The binder covers a patch of a bacterial DUF559 domain-containing protein that runs along a helix near the N-terminus, through the following loop and onto neighboring strands. This surface mixes aromatic and aliphatic side chains with charges of both signs. The binder is a nanobody of 121 residues, numbered sequentially along its chain. All structures and effects on binding described here are computed estimates, and none has been measured.

Target sequence: MKSELERRFLQHLYETGRRLPDQAQPLLPDYPARPDFYYEEARACVFCDGPVHDQPEVRAEDDRVRGDLRDLGYRMIVIRYDQDLEEQTQKYADVFG

Starting nanobody, the first lead: QVQLQESGGGLVQAGGSLRLSCAASGTTFRIIAMGWYRQAPGKEREFVAAISRRGLTLYADSVKGRFTISRDNAKNTVYLQMNSLKPEDTAVYYCAVTVEDDDDGNIYRYWGQGTQVTVSS

A model of the two together, with the target as the first chain:
Amino acid sequence: MKSELERRFLQHLYETGRRLPDQAQPLLPDYPARPDFYYEEARACVFCDGPVHDQPEVRAEDDRVRGDLRDLGYRMIVIRYDQDLEEQTQKYADVFG
Amino acid sequence: QVQLQESGGGLVQAGGSLRLSCAASGTTFRIIAMGWYRQAPGKEREFVAAISRRGLTLYADSVKGRFTISRDNAKNTVYLQMNSLKPEDTAVYYCAVTVEDDDDGNIYRYWGQGTQVTVSS
Repeated sequence: MKSELERRFLQHLYETGRRLPDQAQPLLPDYPARPDFYYEEARACVFCDGPVHDQPEVRAEDDRVRGDLRDLGYRMIVIRYDQDLEEQTQKYADVFG
Repeated sequence: QVQLQESGGGLVQAGGSLRLSCAASGTTFRIIAMGWYRQAPGKEREFVAAISRRGLTLYADSVKGRFTISRDNAKNTVYLQMNSLKPEDTAVYYCAVTVEDDDDGNIYRYWGQGTQVTVSS
């Protein structure tokens, strides 16, 4: 079962007429990580961060993984539970539409 | 322009099943999402299910586990398999397709005319 934030994110994208991701939790070819969603054309990884991602040990692991992905040329998009979905998705119209 | 042709609605007893179809056709466009909404008399239209171009699915909580959305990319057709139907599922079901226009790069939403689903007790 996907997290509630992931569900809200996908439904918001569809209801506002934006692009849905190509894949959910794909195994990337060049790094042992699974972003929550992936857009093939933009080479963009999306992470939906609920409250657990505010914990220091989780943040440290996030920083390491997302830094590694960035070094490999992936675009990193973080969607947070505590911010407005439309405001967050508007920032990345080149990816989401 | 995009034309949508819906089919598969009808009358069914509670506990029964129906399969809705919606075929998209038209000039040059790329379908980026397909889905279904429904509207019961006197209520606002509500989201039911959607599917991305690569098959990622999304469901409303009220239908999760009972409805399955799928698509056939070769036919530009989306399906909604509705199982374990309840009287509360009675509504006009609308196909909604999001496309990217090859000519201007803009994203547009198209709606079908709707198909009636009636679930009797």

Trial 1 makes four substitutions in the nanobody: M34L, I51N, L58A and E100L. The predicted direction of binding is steeply downward. In the starting design, L58 of CDR2 rests against target R7, L10 and Q11, and E100 of CDR3 forms a salt bridge with target R19, while M34 and I51 only graze the target. The variant has no reliable placement. Lost packing, a lost charge pair or a disturbed fold could each contribute, and the starting design remains the current lead.

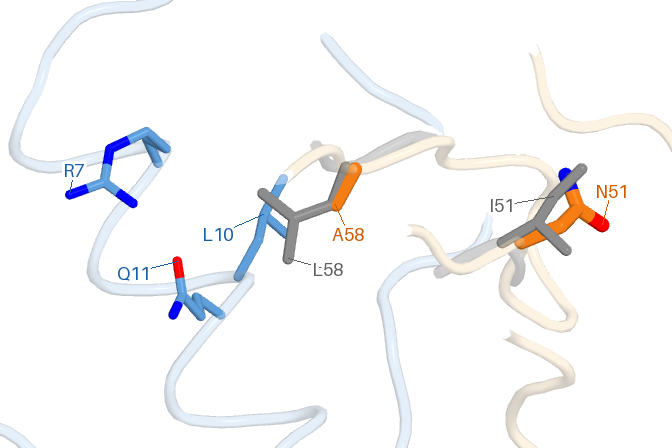
L58A and I51N overlaid on the starting pose near target R7, L10 and Q11, with old side chains in gray, new ones in orange and target residues in blue. Dashes in these pictures mark polar contacts in a single prediction; the text follows the consensus of the predictions, so the two can differ.

Trial 2 makes I107L in CDR3. For this variant, the predicted affinity improves greatly. Isoleucine lies against target R19 and G97, whereas leucine keeps R19 and exchanges G97 for R18. Arginine has a stretch of hydrocarbon beneath its charged tip, and leucine, which branches farther from the backbone, may fit these two stems better. The variant becomes the current lead.

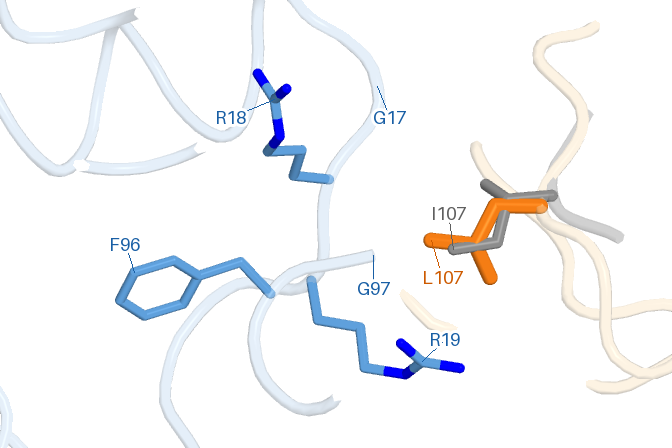
I107L with target G17, R18, R19, F96 and G97.

Trial 3 combines T57W, Y59N, D102R and R109S. Predicted affinity goes up. In CDR2, positions 57 and 59 previously have no lasting contact; now W57 makes a backbone hydrogen bond with target K2, and N59 brushes target R7. In CDR3, position 102 stays clear of the target, and S109 gives up the arginine's packing and hydrogen bond with target Y14 for a faint touch on G17. Elsewhere, nanobody D61 gains a salt bridge with target R7 but approaches the like charge of E4, and nanobody L56 loses target L10. No single substitution can be credited, and all four enter the current lead.

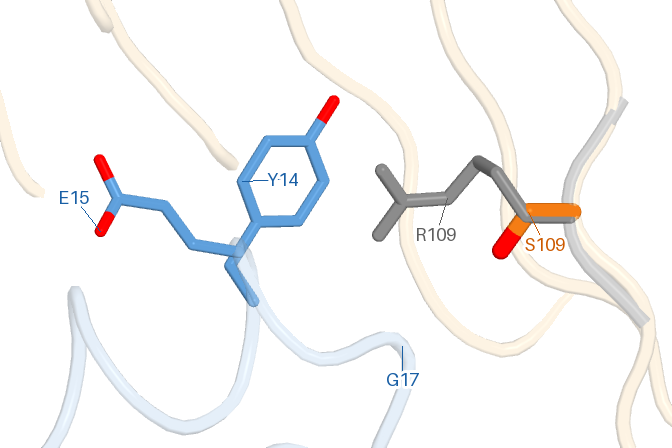
R109S with target Y14, E15 and G17.

Trial 4 combines G35F, R53K, L56Y and L58P. The prediction marks affinity as sharply lower. In the current lead, the backbone of G35 hydrogen-bonds to target Y14, R53 pairs with target D22, and the two leucines cover target P21, F37, L10 and Q11. No convincing complex emerges for the variant. The new aromatic rings may crowd the interface and proline may distort the strand, but these effects cannot be separated here.

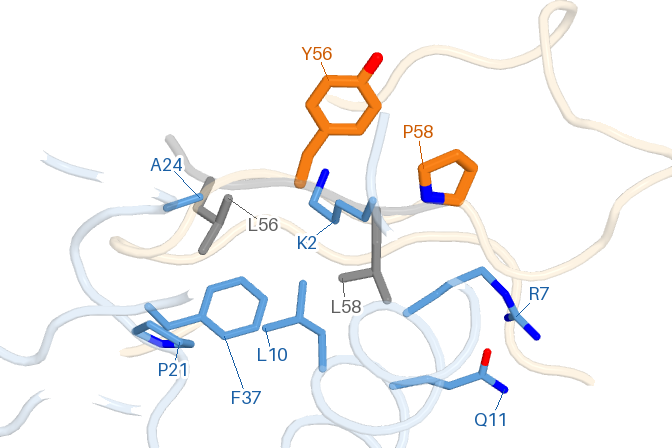
L56Y and L58P overlaid on the lead's pose, with target K2, R7, L10, Q11, P21, A24 and F37.

Trial 5 makes A33Y in CDR1. Modelled binding moves strongly downward. The alanine's methyl group nestles against target Y14 and L20, and with tyrosine in its place the nanobody finds no dependable position. The likely reason is that a space suited to a methyl group cannot hold a ring.

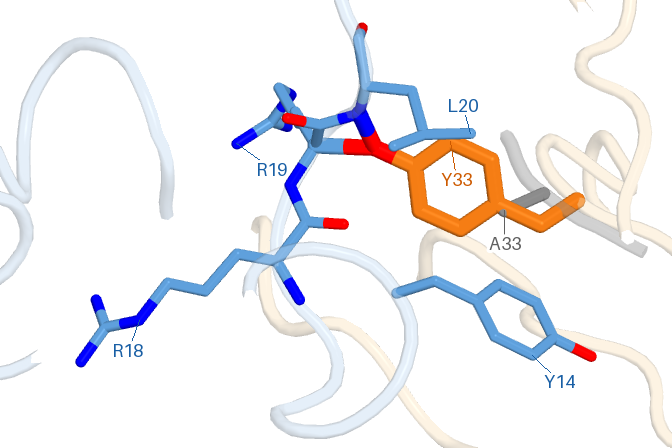
A33Y with target Y14, R18, R19 and L20.

Trial 6 combines R30Y, A33K, S52T and R53Q. For this variant, the expected affinity declines steeply. The two arginines of the current lead form salt bridges with target E41 and D22, while A33 and S52 both sit against target L20. The variant cannot be placed with confidence. Given trial 5, the long lysine at position 33 is a reasonable suspect, though it is not tested alone.

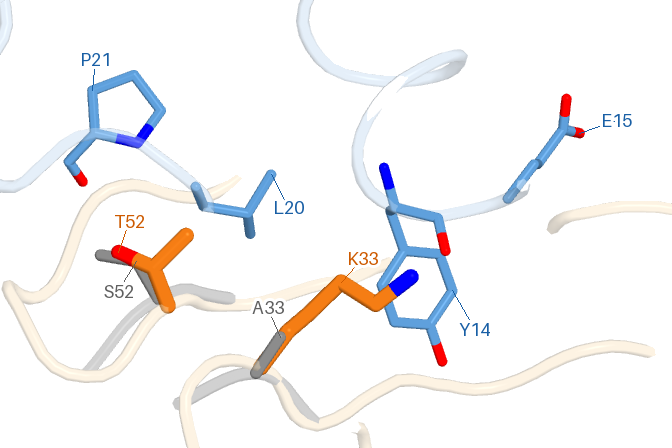
A33K and S52T overlaid on the lead's pose, with target Y14, E15, L20 and P21.

Trial 7 makes I51V in CDR2. Predicted affinity stays about the same. Isoleucine and valine both make only glancing contact with target L20. This position usually faces into a nanobody's own core, where a slightly smaller branched hydrocarbon can plausibly serve as well. The current lead keeps I51.

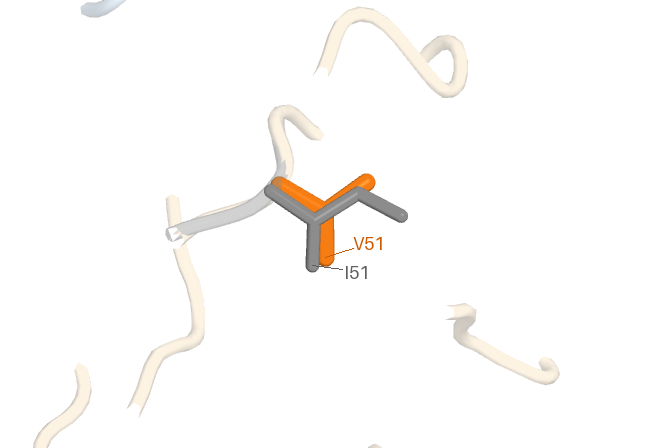
I51V, with no target residue near enough to be drawn.

Trial 8 makes G35S at the end of CDR1. The computed affinity registers a large fall. Glycine hydrogen-bonds to target Y14 through its backbone, and the serine variant yields no trustworthy complex. Serine has the same backbone groups, so the trouble probably lies in its side chain: even a small one may take up room that the tyrosine needs.

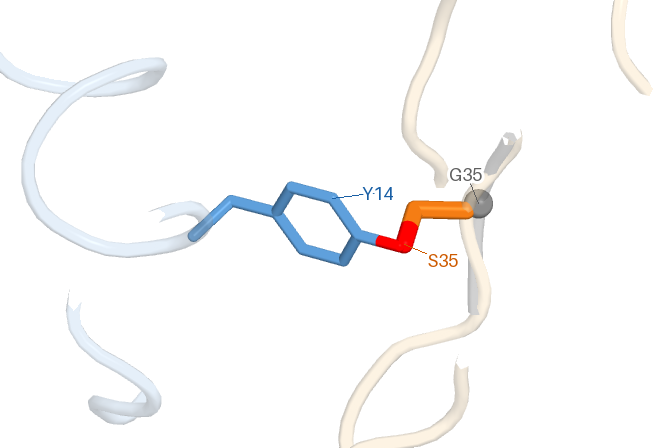
G35S overlaid on the lead's pose beside target Y14.

Trial 9 makes R30Y in CDR1 on its own. Predicted binding shows no clear movement either way. The salt bridge with target E41 disappears, and tyrosine finds no regular partner. Charge pairs exposed to water often contribute little, because water solvates the separated charges well, and that may apply here. The current lead keeps R30.

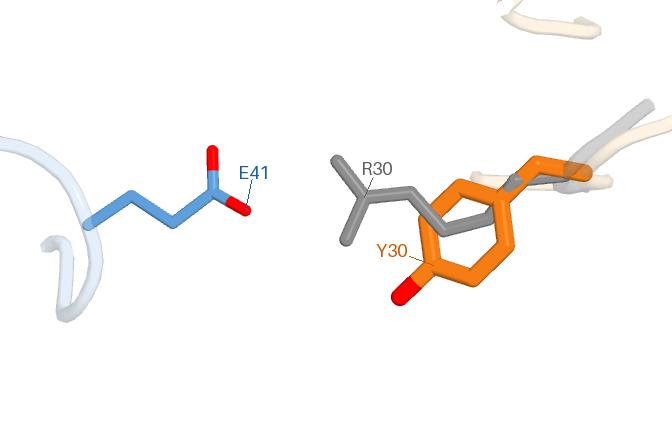
R30Y with target E41.

Trial 10 makes R53Q in CDR2 on its own. For this variant, the modelled affinity holds roughly steady. Glutamine loses the salt bridge with target D22 and makes no lasting contact, while nanobody R30 comes near the like charge of target R19. Since each arginine is individually dispensable, suspicion for trial 6 shifts toward A33K or S52T, although losing both bridges together could also matter. R53 stays.

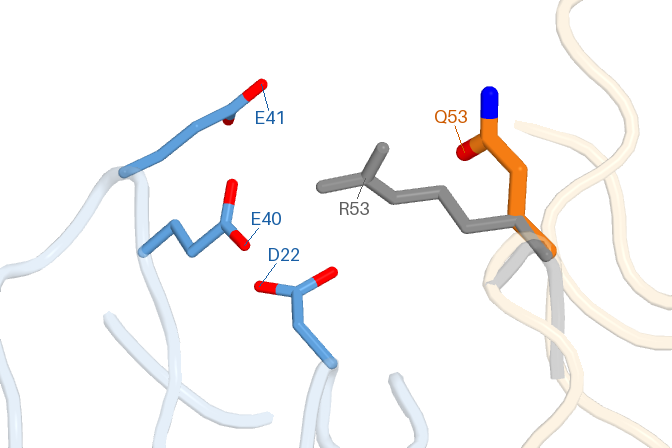
R53Q with target D22, E40 and E41.

Trial 11 makes G35F on its own. Predicted affinity goes far down. Where glycine lets target Y14 reach the nanobody backbone, phenylalanine leaves no credible bound arrangement, presumably because the two rings compete for one space. This substitution alone would be enough to account for trial 4, which leaves the effects of its three companions unknown.

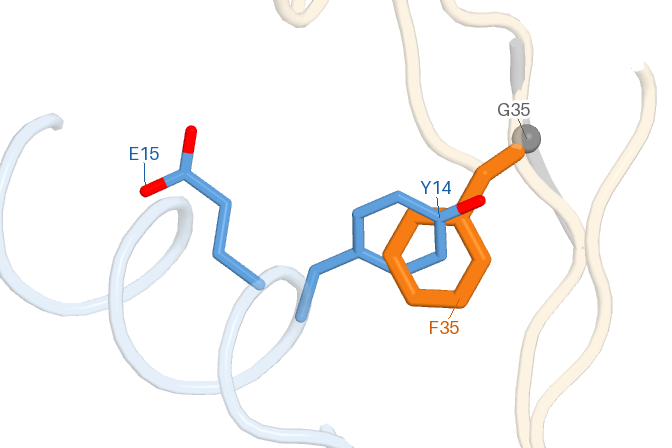
G35F overlaid on the lead's pose, with target Y14 and E15.

Trial 12 makes L107D in CDR3. The prediction rates affinity as much reduced. Leucine lies against target R18 and R19, so an acidic replacement might seem attractive, yet the aspartate variant has no well-defined pose. Together with trial 2, this suggests that the position meets the hydrocarbon parts of the arginines. A short carboxylate would lose that packing and might be partly buried without reaching their charged tips.

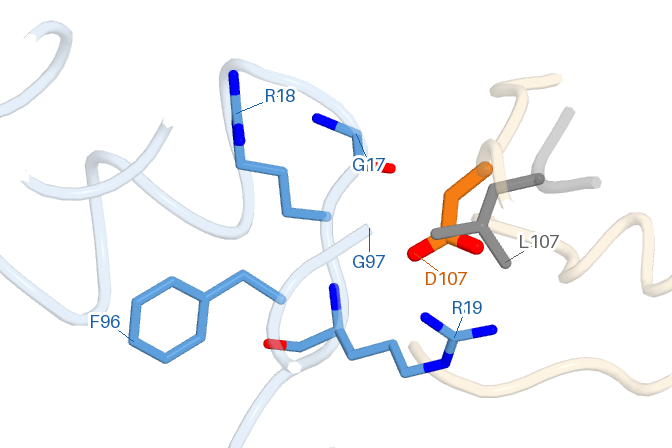
L107D overlaid on the lead's pose, with target G17, R18, R19, F96 and G97.

Trial 13 makes I51F. The expected trend in binding is sharply downward. Isoleucine scarcely meets target L20, so direct contacts do not explain why the variant cannot be reliably positioned. A bulky ring in the nanobody core could displace CDR2, which would be consistent with the tolerance of the smaller valine.

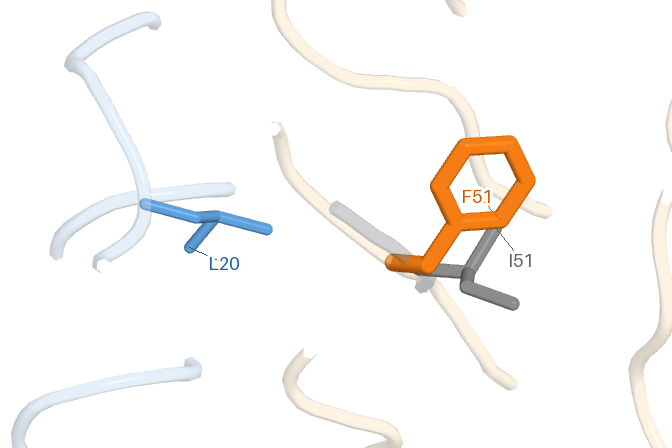
I51F overlaid on the lead's pose near target L20.

Trial 14 makes A33M. For this variant, the computed affinity declines greatly. The snug contact of alanine with target Y14 and L20 gives way to an uncertain placement. Methionine is flexible and nonpolar, yet it fares like tyrosine, which points to size as the limit at position 33.

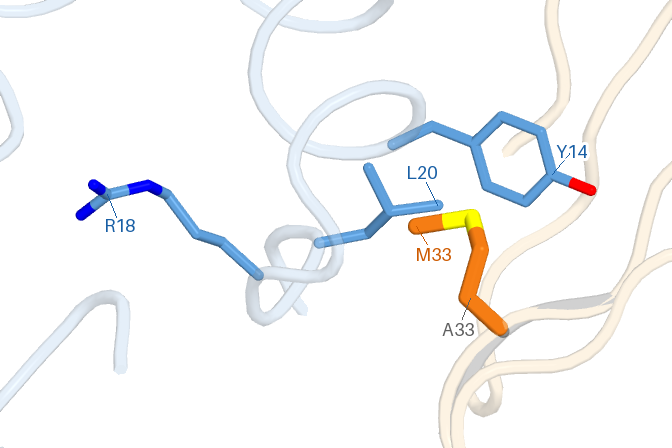
A33M overlaid on the lead's pose, with target Y14, R18 and L20.

Trial 15 makes S52G in CDR2. Predicted affinity goes up. Serine presses against target L20, whereas glycine hardly reaches it, but the neighboring residues gain. Nanobody R53 adds a salt bridge with target E41, and nanobody L56 recovers target L10 and adds Q23. Removing the side chain may give the loop the room or flexibility to settle more closely. The variant becomes the current lead.

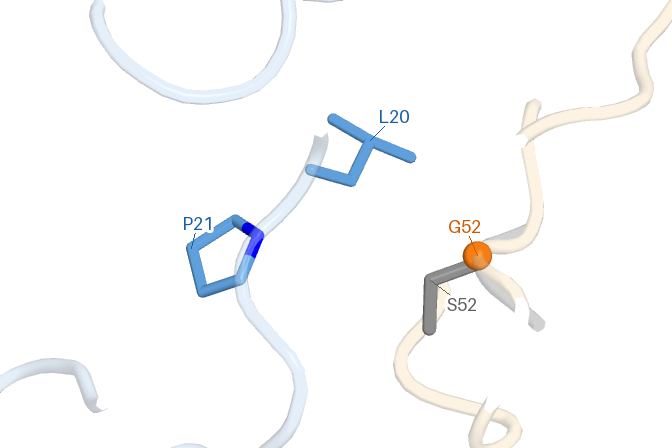
S52G with target L20 and P21.

Trial 16 makes I51R. The modelled affinity is marked well down. The isoleucine's slight contact with target L20 again offers little explanation, and the variant has no assured binding position. A long, charged side chain is probably ill suited to an inward-facing site. Of the residues tried here, only the compact, nonpolar isoleucine and valine are accommodated.

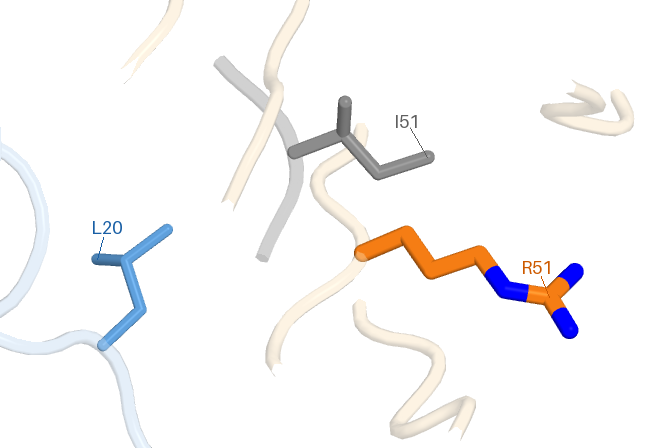
I51R with target L20.

Trial 17 makes R54K in CDR2. Predicted binding moves neither clearly up nor down. Lysine preserves the packing against target D22 and the salt bridge with target E40, although packing against E40 is lost, as is the bridge from nanobody R53 to E40. Either long, positive side chain appears to suit this acidic edge. The current lead keeps R54.

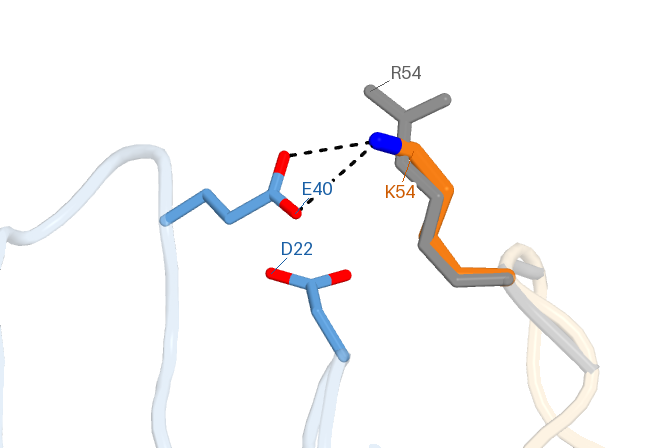
R54K with target D22 and E40.

Trial 18 makes G35L. For this variant, the predicted affinity declines severely. The glycine's backbone hydrogen bond to target Y14 is replaced by no dependable interface. Polar, aromatic and aliphatic side chains all give the same result at this position, so lack of room is the simplest interpretation.

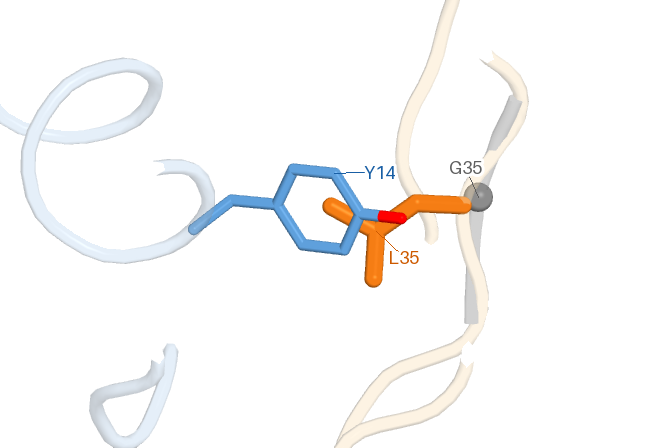
G35L overlaid on the lead's pose beside target Y14.

The best design overall is the lead from trial 15, which carries S52G, T57W, Y59N, D102R, I107L and R109S. Its complex is modelled with confidence, and its predicted binding is far better than that of the starting nanobody.

Final sequence: QVQLQESGGGLVQAGGSLRLSCAASGTTFRIIAMGWYRQAPGKEREFVAAIGRRGLWLNADSVKGRFTISRDNAKNTVYLQMNSLKPEDTAVYYCAVTVEDRDDGNLYSYWGQGTQVTVSS

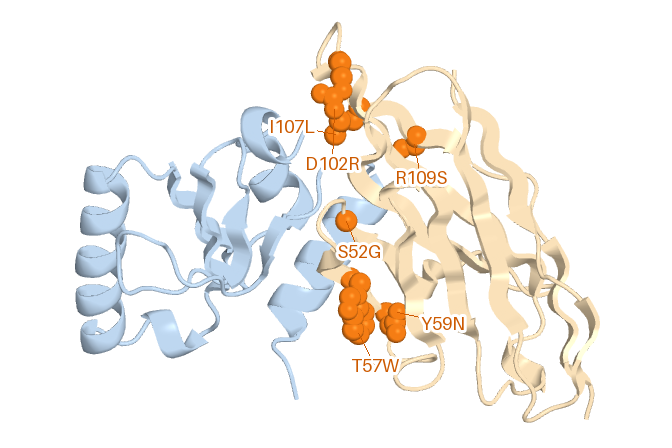
The whole final complex, with the target in pale blue, the nanobody in pale orange and the side chains that differ from the start as orange spheres.

The predictions favor a binder that makes room for target Y14. Nanobody A33, Y37, F47 and A50 surround this tyrosine, and the backbones of G35 and A96 hydrogen-bond to it. Position 35 is best left as glycine and position 33 as alanine, since every larger residue tried at either is strongly disfavored.

Around that center, the modelled interface relies on nonpolar packing. Leucine at nanobody position 107 suits target R18 and R19 better than isoleucine, and aspartate is to be avoided despite its complementary charge. Nanobody L56 and L58 cover the surface around target L10, Q11, P21 and F37, although neither is tested alone. Within CDR2, the predictions favor glycine over serine at position 52 and a compact, branched hydrocarbon at position 51, without added bulk or charge.

The acidic edge formed by target D22, E40 and E41 is more forgiving. It pairs with positive side chains at nanobody positions 30, 53 and 54, but the arginine at 30 or 53 can be given up singly, and lysine can serve at 54. For this target, the predictions favor preserving the close fit around its Y14 and R19 ahead of any one of these outlying salt bridges.